Engineer: The target is bacterial mercuric reductase, with this sequence: MTIELTVSGMSCGGCAASLQKALLAQPAVSTASVDFASSKAVIESELSKAELIALIEAKGFSAS

The starting antibody Fv, numbered sequentially along each chain, is: VH: QVQLVQSGAEVKKPGASVKVSCKAFGYTFTKNVLHWVRQAPGQGLEWVGWIDPETGVTNYAQKFQGRVTMTRDTSISTAYMELSRLRSDDTAVYYCARVDAERAVIDIWGQGTMVTVSS VL: DIQMTQSPSSVSASVGDRVTIACRASESVDKYLNWYQQRPGKAPQLLIYAADKLESGVPSRFSGSGSGTDFTLTINSLQPEDFATYYCQQDYDIPLTFGGGTKLEIK

Structure prediction before any mutation:
Amino acid sequence: MTIELTVSGMSCGGCAASLQKALLAQPAVSTASVDFASSKAVIESELSKAELIALIEAKGFSAS
Amino acid sequence: QVQLVQSGAEVKKPGASVKVSCKAFGYTFTKNVLHWVRQAPGQGLEWVGWIDPETGVTNYAQKFQGRVTMTRDTSISTAYMELSRLRSDDTAVYYCARVDAERAVIDIWGQGTMVTVSS
Amino acid sequence: DIQMTQSPSSVSASVGDRVTIACRASESVDKYLNWYQQRPGKAPQLLIYAADKLESGVPSRFSGSGSGTDFTLTINSLQPEDFATYYCQQDYDIPLTFGGGTKLEIK
Repeated sequence: MTIELTVSGMSCGGCAASLQKALLAQPAVSTASVDFASSKAVIESELSKAELIALIEAKGFSAS
Repeated sequence: QVQLVQSGAEVKKPGASVKVSCKAFGYTFTKNVLHWVRQAPGQGLEWVGWIDPETGVTNYAQKFQGRVTMTRDTSISTAYMELSRLRSDDTAVYYCARVDAERAVIDIWGQGTMVTVSS
Repeated sequence: DIQMTQSPSSVSASVGDRVTIACRASESVDKYLNWYQQRPGKAPQLLIYAADKLESGVPSRFSGSGSGTDFTLTINSLQPEDFATYYCQQDYDIPLTFGGGTKLEIK
């Protein structure tokens, strides 16, 4: 299942890359794409929207 | 032309609060994340946190959680950092700094605000 | 958190010398490493971003290199105005972290 989230707080040059890496490290995540310019994360996983938001917030960002 | 102008020096007693302002000039204030960074006298640079002025979303360094509040007023292109329950080791110059939206790097710093905490 | 270790903590050099400053990250920051110059009593100023890209208006005697964990700032032909403290800073991940600084003193 693919979920698109808007991510707030892209505050650093590596923010998109480091968030993408953290998402892909999750076993339930198949693909993840994080883009600084659009502030979007597109995630294919077995996780719910709420679970994905919790992961992103654990990295210090906000998602919706 | 792009410039961050901070409020003047503050002298505070232990236990008080301080609120530092940072006014943006020469760019669209809401398009750039702002960081706050401090520097104790003779010491290095320490990250305090950031605010996204468009959304008001913040992220604070763990050591400041519960004592720092970052806000903004978009109508006057101004960000604020408030630090409460001050102690002597909070004595530092406090900088606001802008993240360039294209390169995603801090490229512009305010002039700094000296906060002195003394009994 | 990613710790940044900077060396040396100070260096004394003459005008015209070549100076090299090292910065090591505790884990890979890819190329997300910036260098700042801070003159006494002034705010830091961006010199180098993305490990090796010169900020506009920065003299070509400044250069940066490295990726992953090991980074270097080089100043060729040191000038009197280069007397300052230099900080590396990673922006790969939050919290942003800085090296401890290198104070460059001119003999």

Analyst: Every structure and outcome here is a computed prediction, with no experiment to confirm it.

Engineer: With H: and L: marking the binder's heavy and light chains, and target residues unprefixed, what does H:A101→L + L:D91→W + L:D93→Y do?

Analyst: Predicted binding is reduced, so the starting design remains the incumbent. In CDR-L3, L:D91 rests against C12 and hydrogen bonds to the G13 and G14 backbone, while L:D93 forms a salt bridge with K59. H:A101 in CDR-H3 only grazes F36. The mutant has no reliable pose, so crowding by tryptophan and loss of the charge pair are only possible causes.

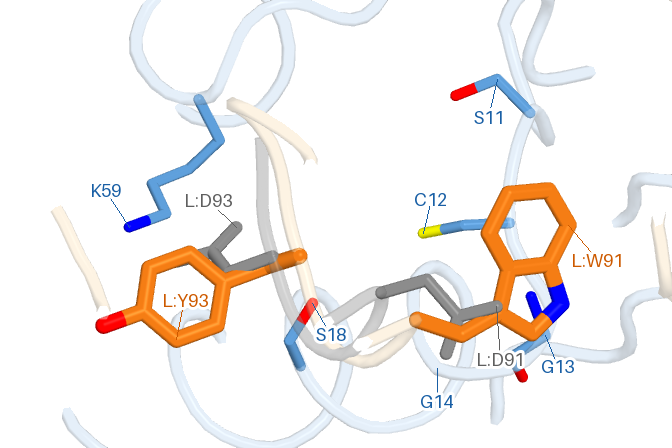
L:D91→W and L:D93→Y are shown near C12, G13, G14 and K59, with old side chains gray, new ones orange and target residues blue. Throughout, dashed lines are the polar contacts of just the one model drawn; only those that persist from model to model count as bonds in the text.

Engineer: What about H:W50→L + H:T55→L + H:A104→W?

Analyst: This reduces predicted binding. In CDR-H2, H:W50 lies against G9 and S11 and hydrogen bonds to S11, whereas H:T55 hardly reaches S8. H:A104 in CDR-H3 touches F36 and shares a backbone hydrogen bond with G13. The mutant cannot be placed with confidence, but it may remove a useful ring at one site and add too much bulk at another.

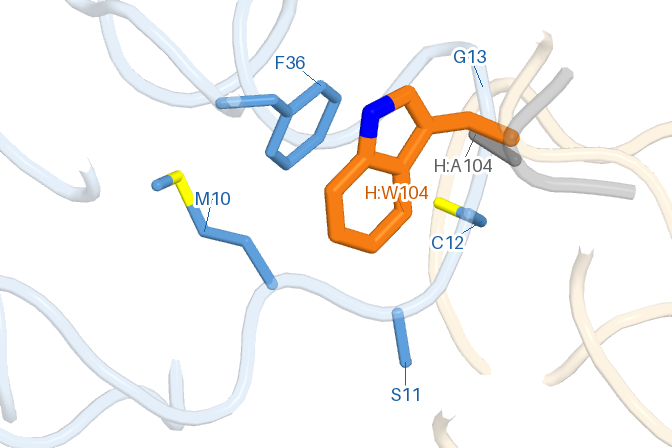
H:A104→W is shown with C12, G13 and F36.

Engineer: How does L:Y32→K + L:I94→Y fare?

Analyst: Predicted binding is reduced. L:Y32 in CDR-L1 covers G13, G14 and A17, while L:I94 in CDR-L3 just brushes S11, C12 and C15. Lysine may cover glycines less well than a flat ring does, though the new contacts are uncertain and either substitution could be responsible.

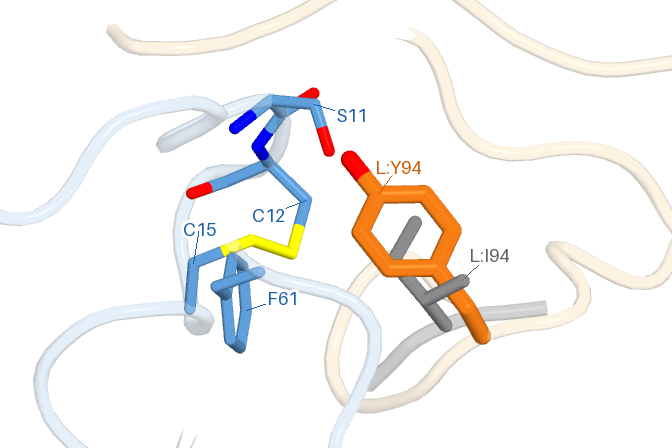
L:I94→Y is laid onto the earlier design's pose beside S11, C12, C15 and F61.

Engineer: And H:N59→V + L:Y32→A + L:D91→E?

Analyst: The mutant shows reduced predicted binding, and no dependable pose emerges. H:N59 in CDR-H2 hydrogen bonds to the G60 backbone, which a valine side chain cannot do. Alanine removes the ring over G13 and G14, and glutamate lengthens the acid beside C12. Any of these could contribute.

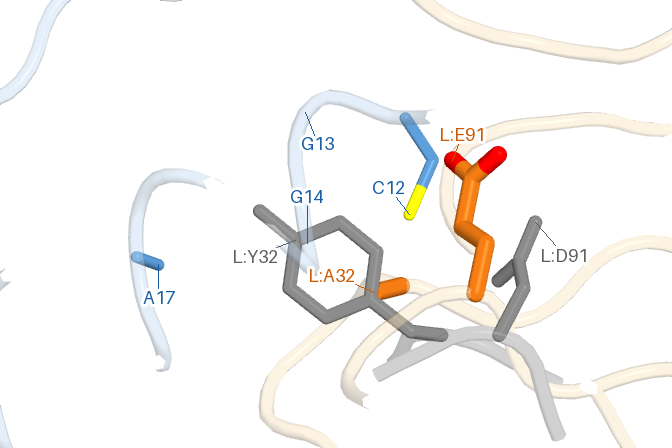
L:D91→E and L:Y32→A appear with C12, G13, G14 and A17.

Engineer: What happens with L:V29→I?

Analyst: Predicted binding is essentially unchanged. Neither residue at this CDR-L1 position keeps a steady contact with the target, which probably explains the indifference. The substitution is not kept.

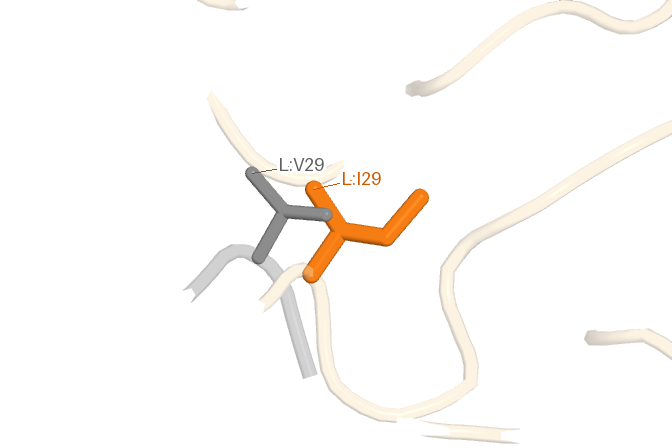
L:V29→I is shown with no target residue near enough to draw.

Engineer: What comes of H:A104→V + L:Y92→P + L:D93→E?

Analyst: Together they reduce predicted binding. L:Y92 in CDR-L3 touches S18 and hydrogen bonds to it through its own backbone. Proline could distort that loop, glutamate could shift the salt bridge to K59, and valine adds bulk near F36. Without a trustworthy pose, the cause stays open.

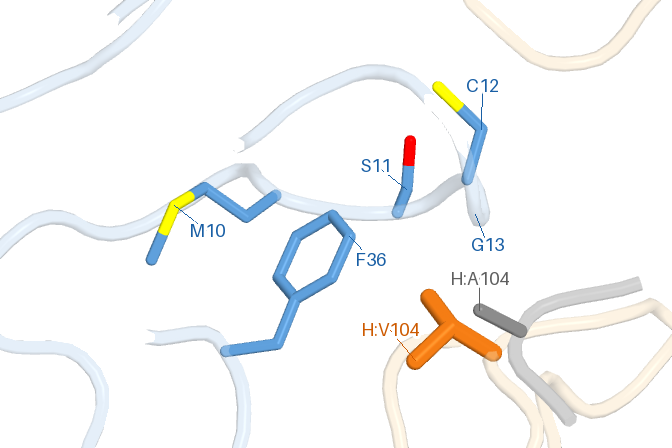
H:A104→V is shown beside C12, G13 and F36.

Engineer: How about H:V33→Y + L:D91→H?

Analyst: Predicted binding is about unchanged, and the incumbent stays. H:V33 in CDR-H1 touches only S11, whereas tyrosine spreads across G9, M10 and S11 and hydrogen bonds to the G9 backbone. L:H91 keeps the bonds to G13 and G14 but loses contact with C12, and L:Y92 gains a backbone bond to C15. Gains and losses may cancel.

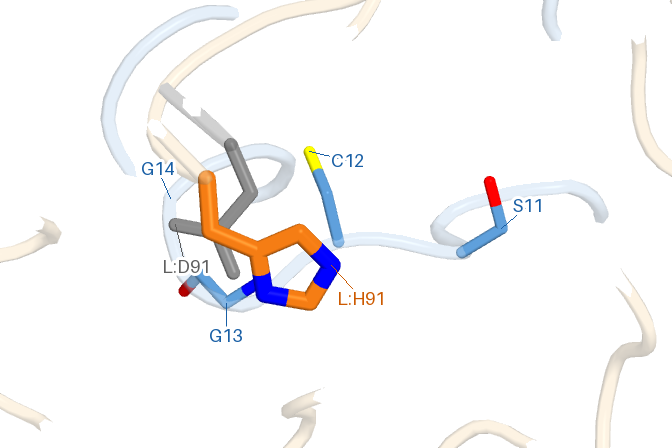
L:D91→H appears with S11, C12, G13 and G14.

Engineer: What does H:V33→Y + L:I94→L give?

Analyst: Predicted binding is greatly improved, and this mutant becomes the incumbent. H:Y33 again extends from S11 to G9 and M10, bonding to the G9 backbone. Where isoleucine only skims the target, L:L94 settles against C12, C15 and F61, and nearby L:L96 now meets C12. Leucine branches farther from the backbone, which may fit this hydrophobic patch better. Neither substitution is tested alone, so the credit belongs to the pair.

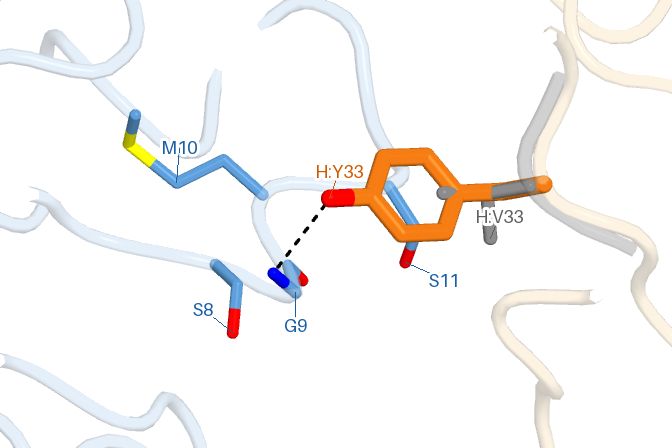
H:V33→Y is shown with S8, G9, M10 and S11.

Engineer: On that incumbent, what does H:A104→V do?

Analyst: It improves predicted binding and is carried forward. Valine keeps alanine's F36 contact and backbone bond to G13 while adding packing against C12 and G13, apparently filling spare room. This suggests that the earlier mutant containing it suffers from its light-chain substitutions, although the background also differs.

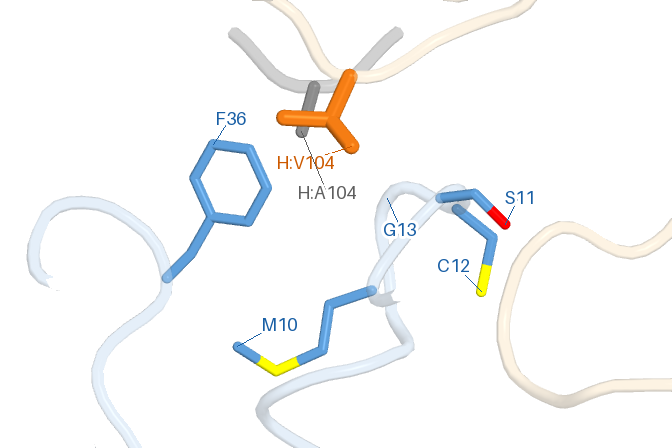
H:A104→V appears among M10, S11, C12, G13 and F36.

Engineer: And H:T58→A + H:V104→L + L:D91→N?

Analyst: Predicted binding is improved, and all three substitutions enter the incumbent. H:L104 has the same partners as valine. L:N91 keeps the C12 contact and the backbone-to-backbone bonds with G13 and G14, but lacks aspartate's additional bond to G13. Position H:58 in CDR-H2 has no lasting target contact before or after.

Elsewhere, H:W50 gains F61 and S62, and H:N59 bonds to the F61 backbone, while H:Y33 loses its packing against M10 and H:H35 its packing against S11. The interface may settle a little differently, but no single substitution can be credited.

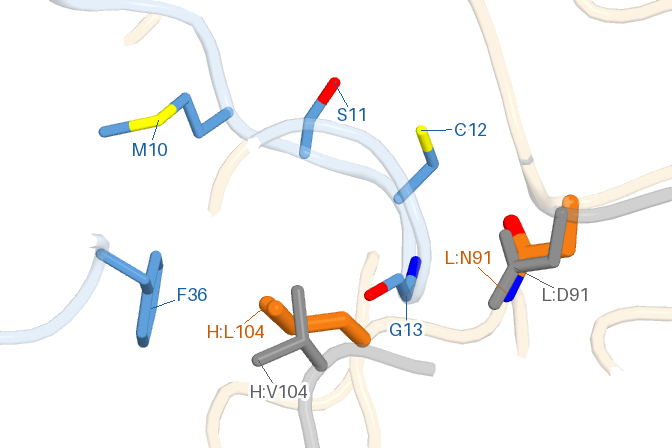
H:V104→L and L:D91→N are shown with S11, C12, G13 and F36.

Engineer: What is the effect of H:L104→M + L:Y32→F + L:D93→R?

Analyst: Predicted binding is sharply reduced. Methionine retains F36 and the G13 bond but trades packing against C12 and G13 for S11. L:F32 covers the same glycines as tyrosine. Arginine gives up L:D93's hydrogen bond to S18 and salt bridge to K59, and only grazes C12 and S18. A positive charge near K59 is a plausible liability, though the heavy chain also loses packing against F61 and S62.

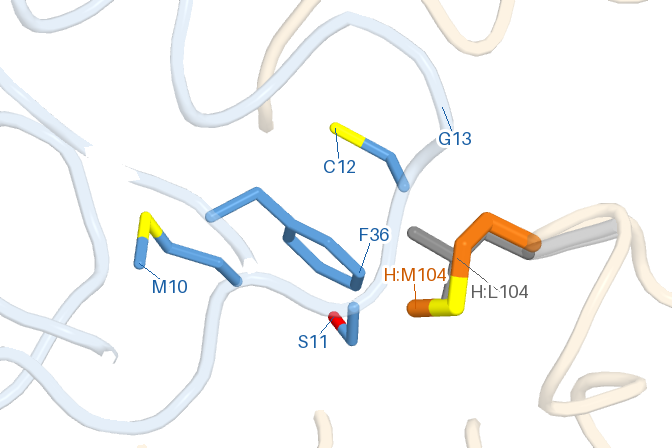
H:L104→M is drawn with S11, C12, G13 and F36.

Engineer: How does L:N91→F compare with the incumbent?

Analyst: Its predicted binding is greatly reduced. Phenylalanine touches S11 and C12 and keeps the backbone bond to G13, but the G14 bond passes to L:Y92. In CDR-H1, H:H35 loses its hydrogen bonds to S11, and H:Y33 loses contact with it too. The ring seems to intrude on the heavy chain's hold on that serine.

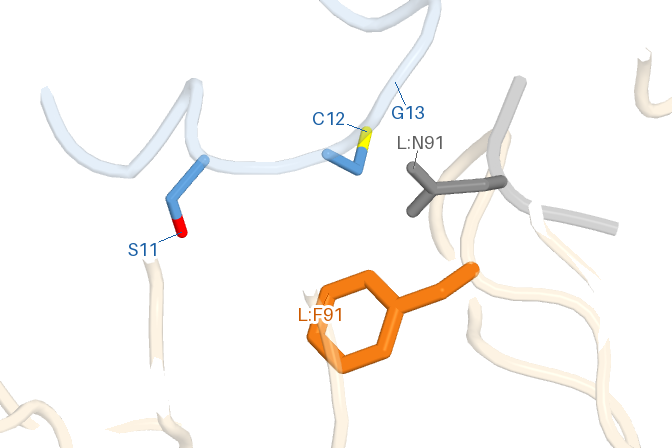
L:N91→F is shown beside S11, C12 and G13.

Engineer: What about H:Y33→Q + L:N91→L?

Analyst: That pair strongly reduces predicted binding. It removes the ring lying over G9 and S11 and puts a nonpolar side chain where asparagine sits beside C12 and the glycine backbone. Both could hurt, but the pose is too uncertain to tell.

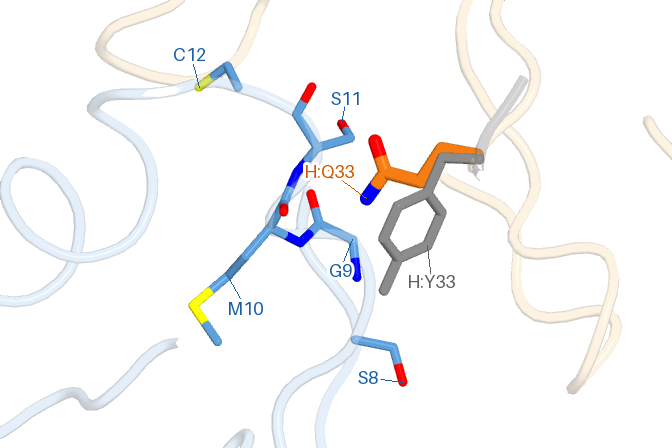
H:Y33→Q is laid onto the earlier design's pose near G9, M10 and S11.

Engineer: What follows from H:Y33→V + H:L104→A + L:L94→I?

Analyst: Predicted binding is much reduced by this return to the starting residues. Valine keeps S11 but loses G9. Alanine keeps F36 and the G13 bond but no longer packs against C12 and G13. Isoleucine holds F61 but loses C15 and G60. H:W50 also parts from S62 and H:N59 from F61, consistent with a generally looser fit.

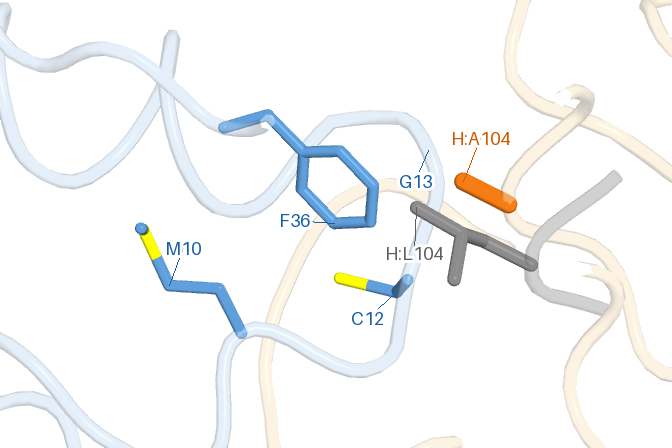
H:L104→A appears with M10, C12, G13 and F36.

Engineer: And L:N91→M?

Analyst: Here predicted binding is greatly reduced. Methionine keeps the G13 backbone bond but loses C12, and the G14 bond again moves to L:Y92. H:H35 loses its bond to the S11 backbone, H:V99 its S11 contact, and H:L104 its bond to G13. As with phenylalanine, a larger nonpolar side chain appears to disturb both chains around the target loop.

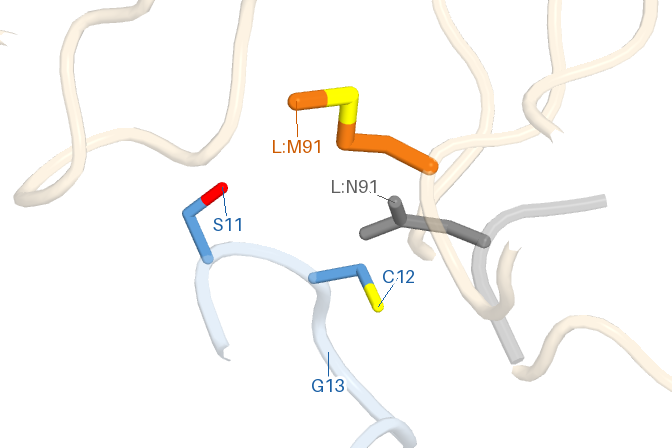
L:N91→M is drawn with S11, C12 and G13.

Engineer: What does H:W50→Y do?

Analyst: It reduces predicted binding. Tryptophan spans S8, G9, F61 and S62 and hydrogen bonds to the G60 backbone. Tyrosine bonds to the G9 and G60 backbones but lies against only G9 and S11, and H:N59 loses its hold on F61. The broader ring's coverage seems to matter more than the added hydrogen bond.

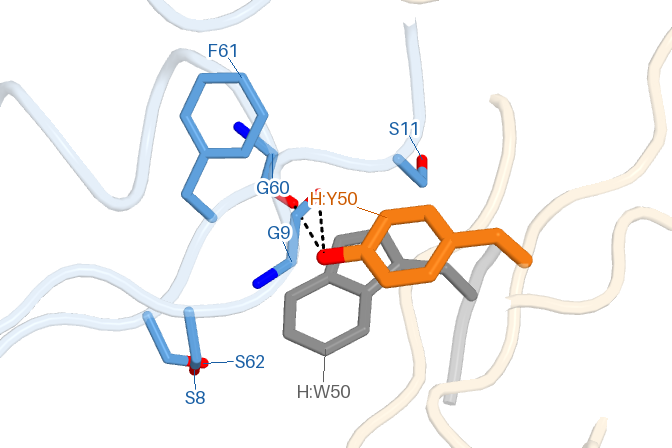
H:W50→Y is shown with S8, G9, S11, G60, F61 and S62.

Engineer: How does L:Y32→F + L:Y92→K turn out?

Analyst: Predicted binding is reduced by a wide margin. L:F32 still covers G13 and G14. L:K92 keeps its backbone bonds to C15 and S18 but loses tyrosine's packing against G14 and S18. L:D93 also loses its S18 bond, and L:L96 its C12 contact. Losing the L:Y92 ring is a reasonable explanation, but L:Y32→F is never tested alone and cannot be assumed harmless.

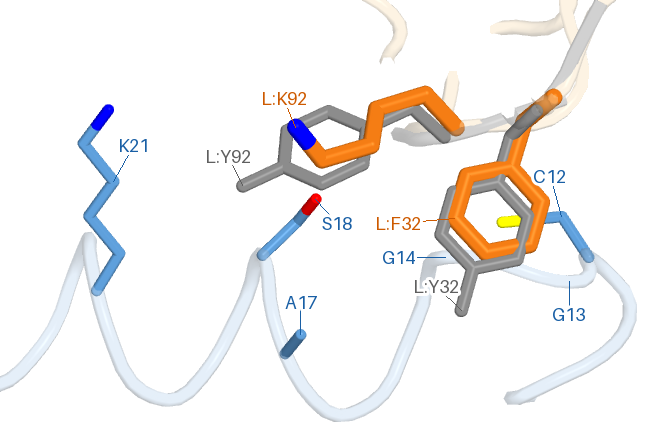
L:Y92→K and L:Y32→F appear with G13, G14, A17, S18 and K21.

Engineer: Which design is best overall?

Analyst: It is the incumbent carrying H:V33→Y + H:T58→A + H:A104→L + L:D91→N + L:I94→L. Its predicted binding is greatly improved over the start, and its interface is modelled with confidence. Its sequence is: VH: QVQLVQSGAEVKKPGASVKVSCKAFGYTFTKNYLHWVRQAPGQGLEWVGWIDPETGVANYAQKFQGRVTMTRDTSISTAYMELSRLRSDDTAVYYCARVDAERLVIDIWGQGTMVTVSS VL: DIQMTQSPSSVSASVGDRVTIACRASESVDKYLNWYQQRPGKAPQLLIYAADKLESGVPSRFSGSGSGTDFTLTINSLQPEDFATYYCQQNYDLPLTFGGGTKLEIK

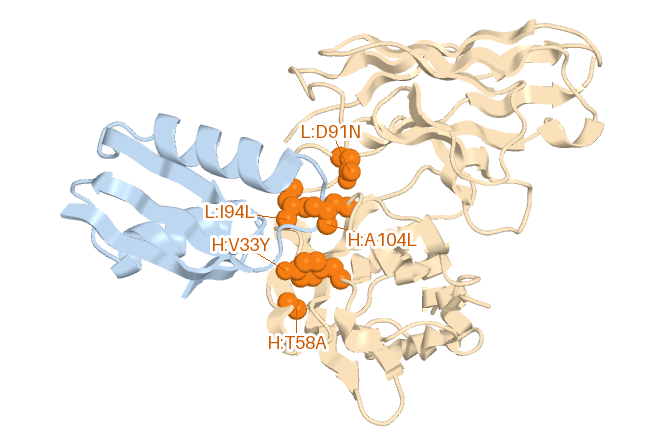
The whole final complex is shown with the target pale blue, the binder pale orange and side chains that differ from the start as orange spheres.

Engineer: What does this target want from a binder?

Analyst: The predictions favor a close fit around the stretch from G9 to C15, where glycines leave the backbone open to hydrogen bonds and flat rings. H:Y33 and H:W50 cover the G9 side, with the tryptophan reaching F61 and S62, while L:Y32 and L:Y92 cover G13, G14 and S18. Medium aliphatic side chains are favored near the cysteines: valine or leucine at H:104 against C12 and F36, and leucine at L:94 against C15 and F61.

The favored design also keeps H:H35 bonded to S11, H:N59 to the backbone of E57, G60 and F61, and the acidic L:D93 paired with K59. Position L:91 suits a compact polar residue such as asparagine or aspartate, with histidine apparently tolerated.

The clearest things to avoid, from single substitutions, are phenylalanine or methionine at L:91 and a smaller ring at H:50. Arginine at L:93, tryptophan or methionine at H:104, and replacing L:Y32 or L:Y92 also look unfavorable, but those predictions come only from combined substitutions.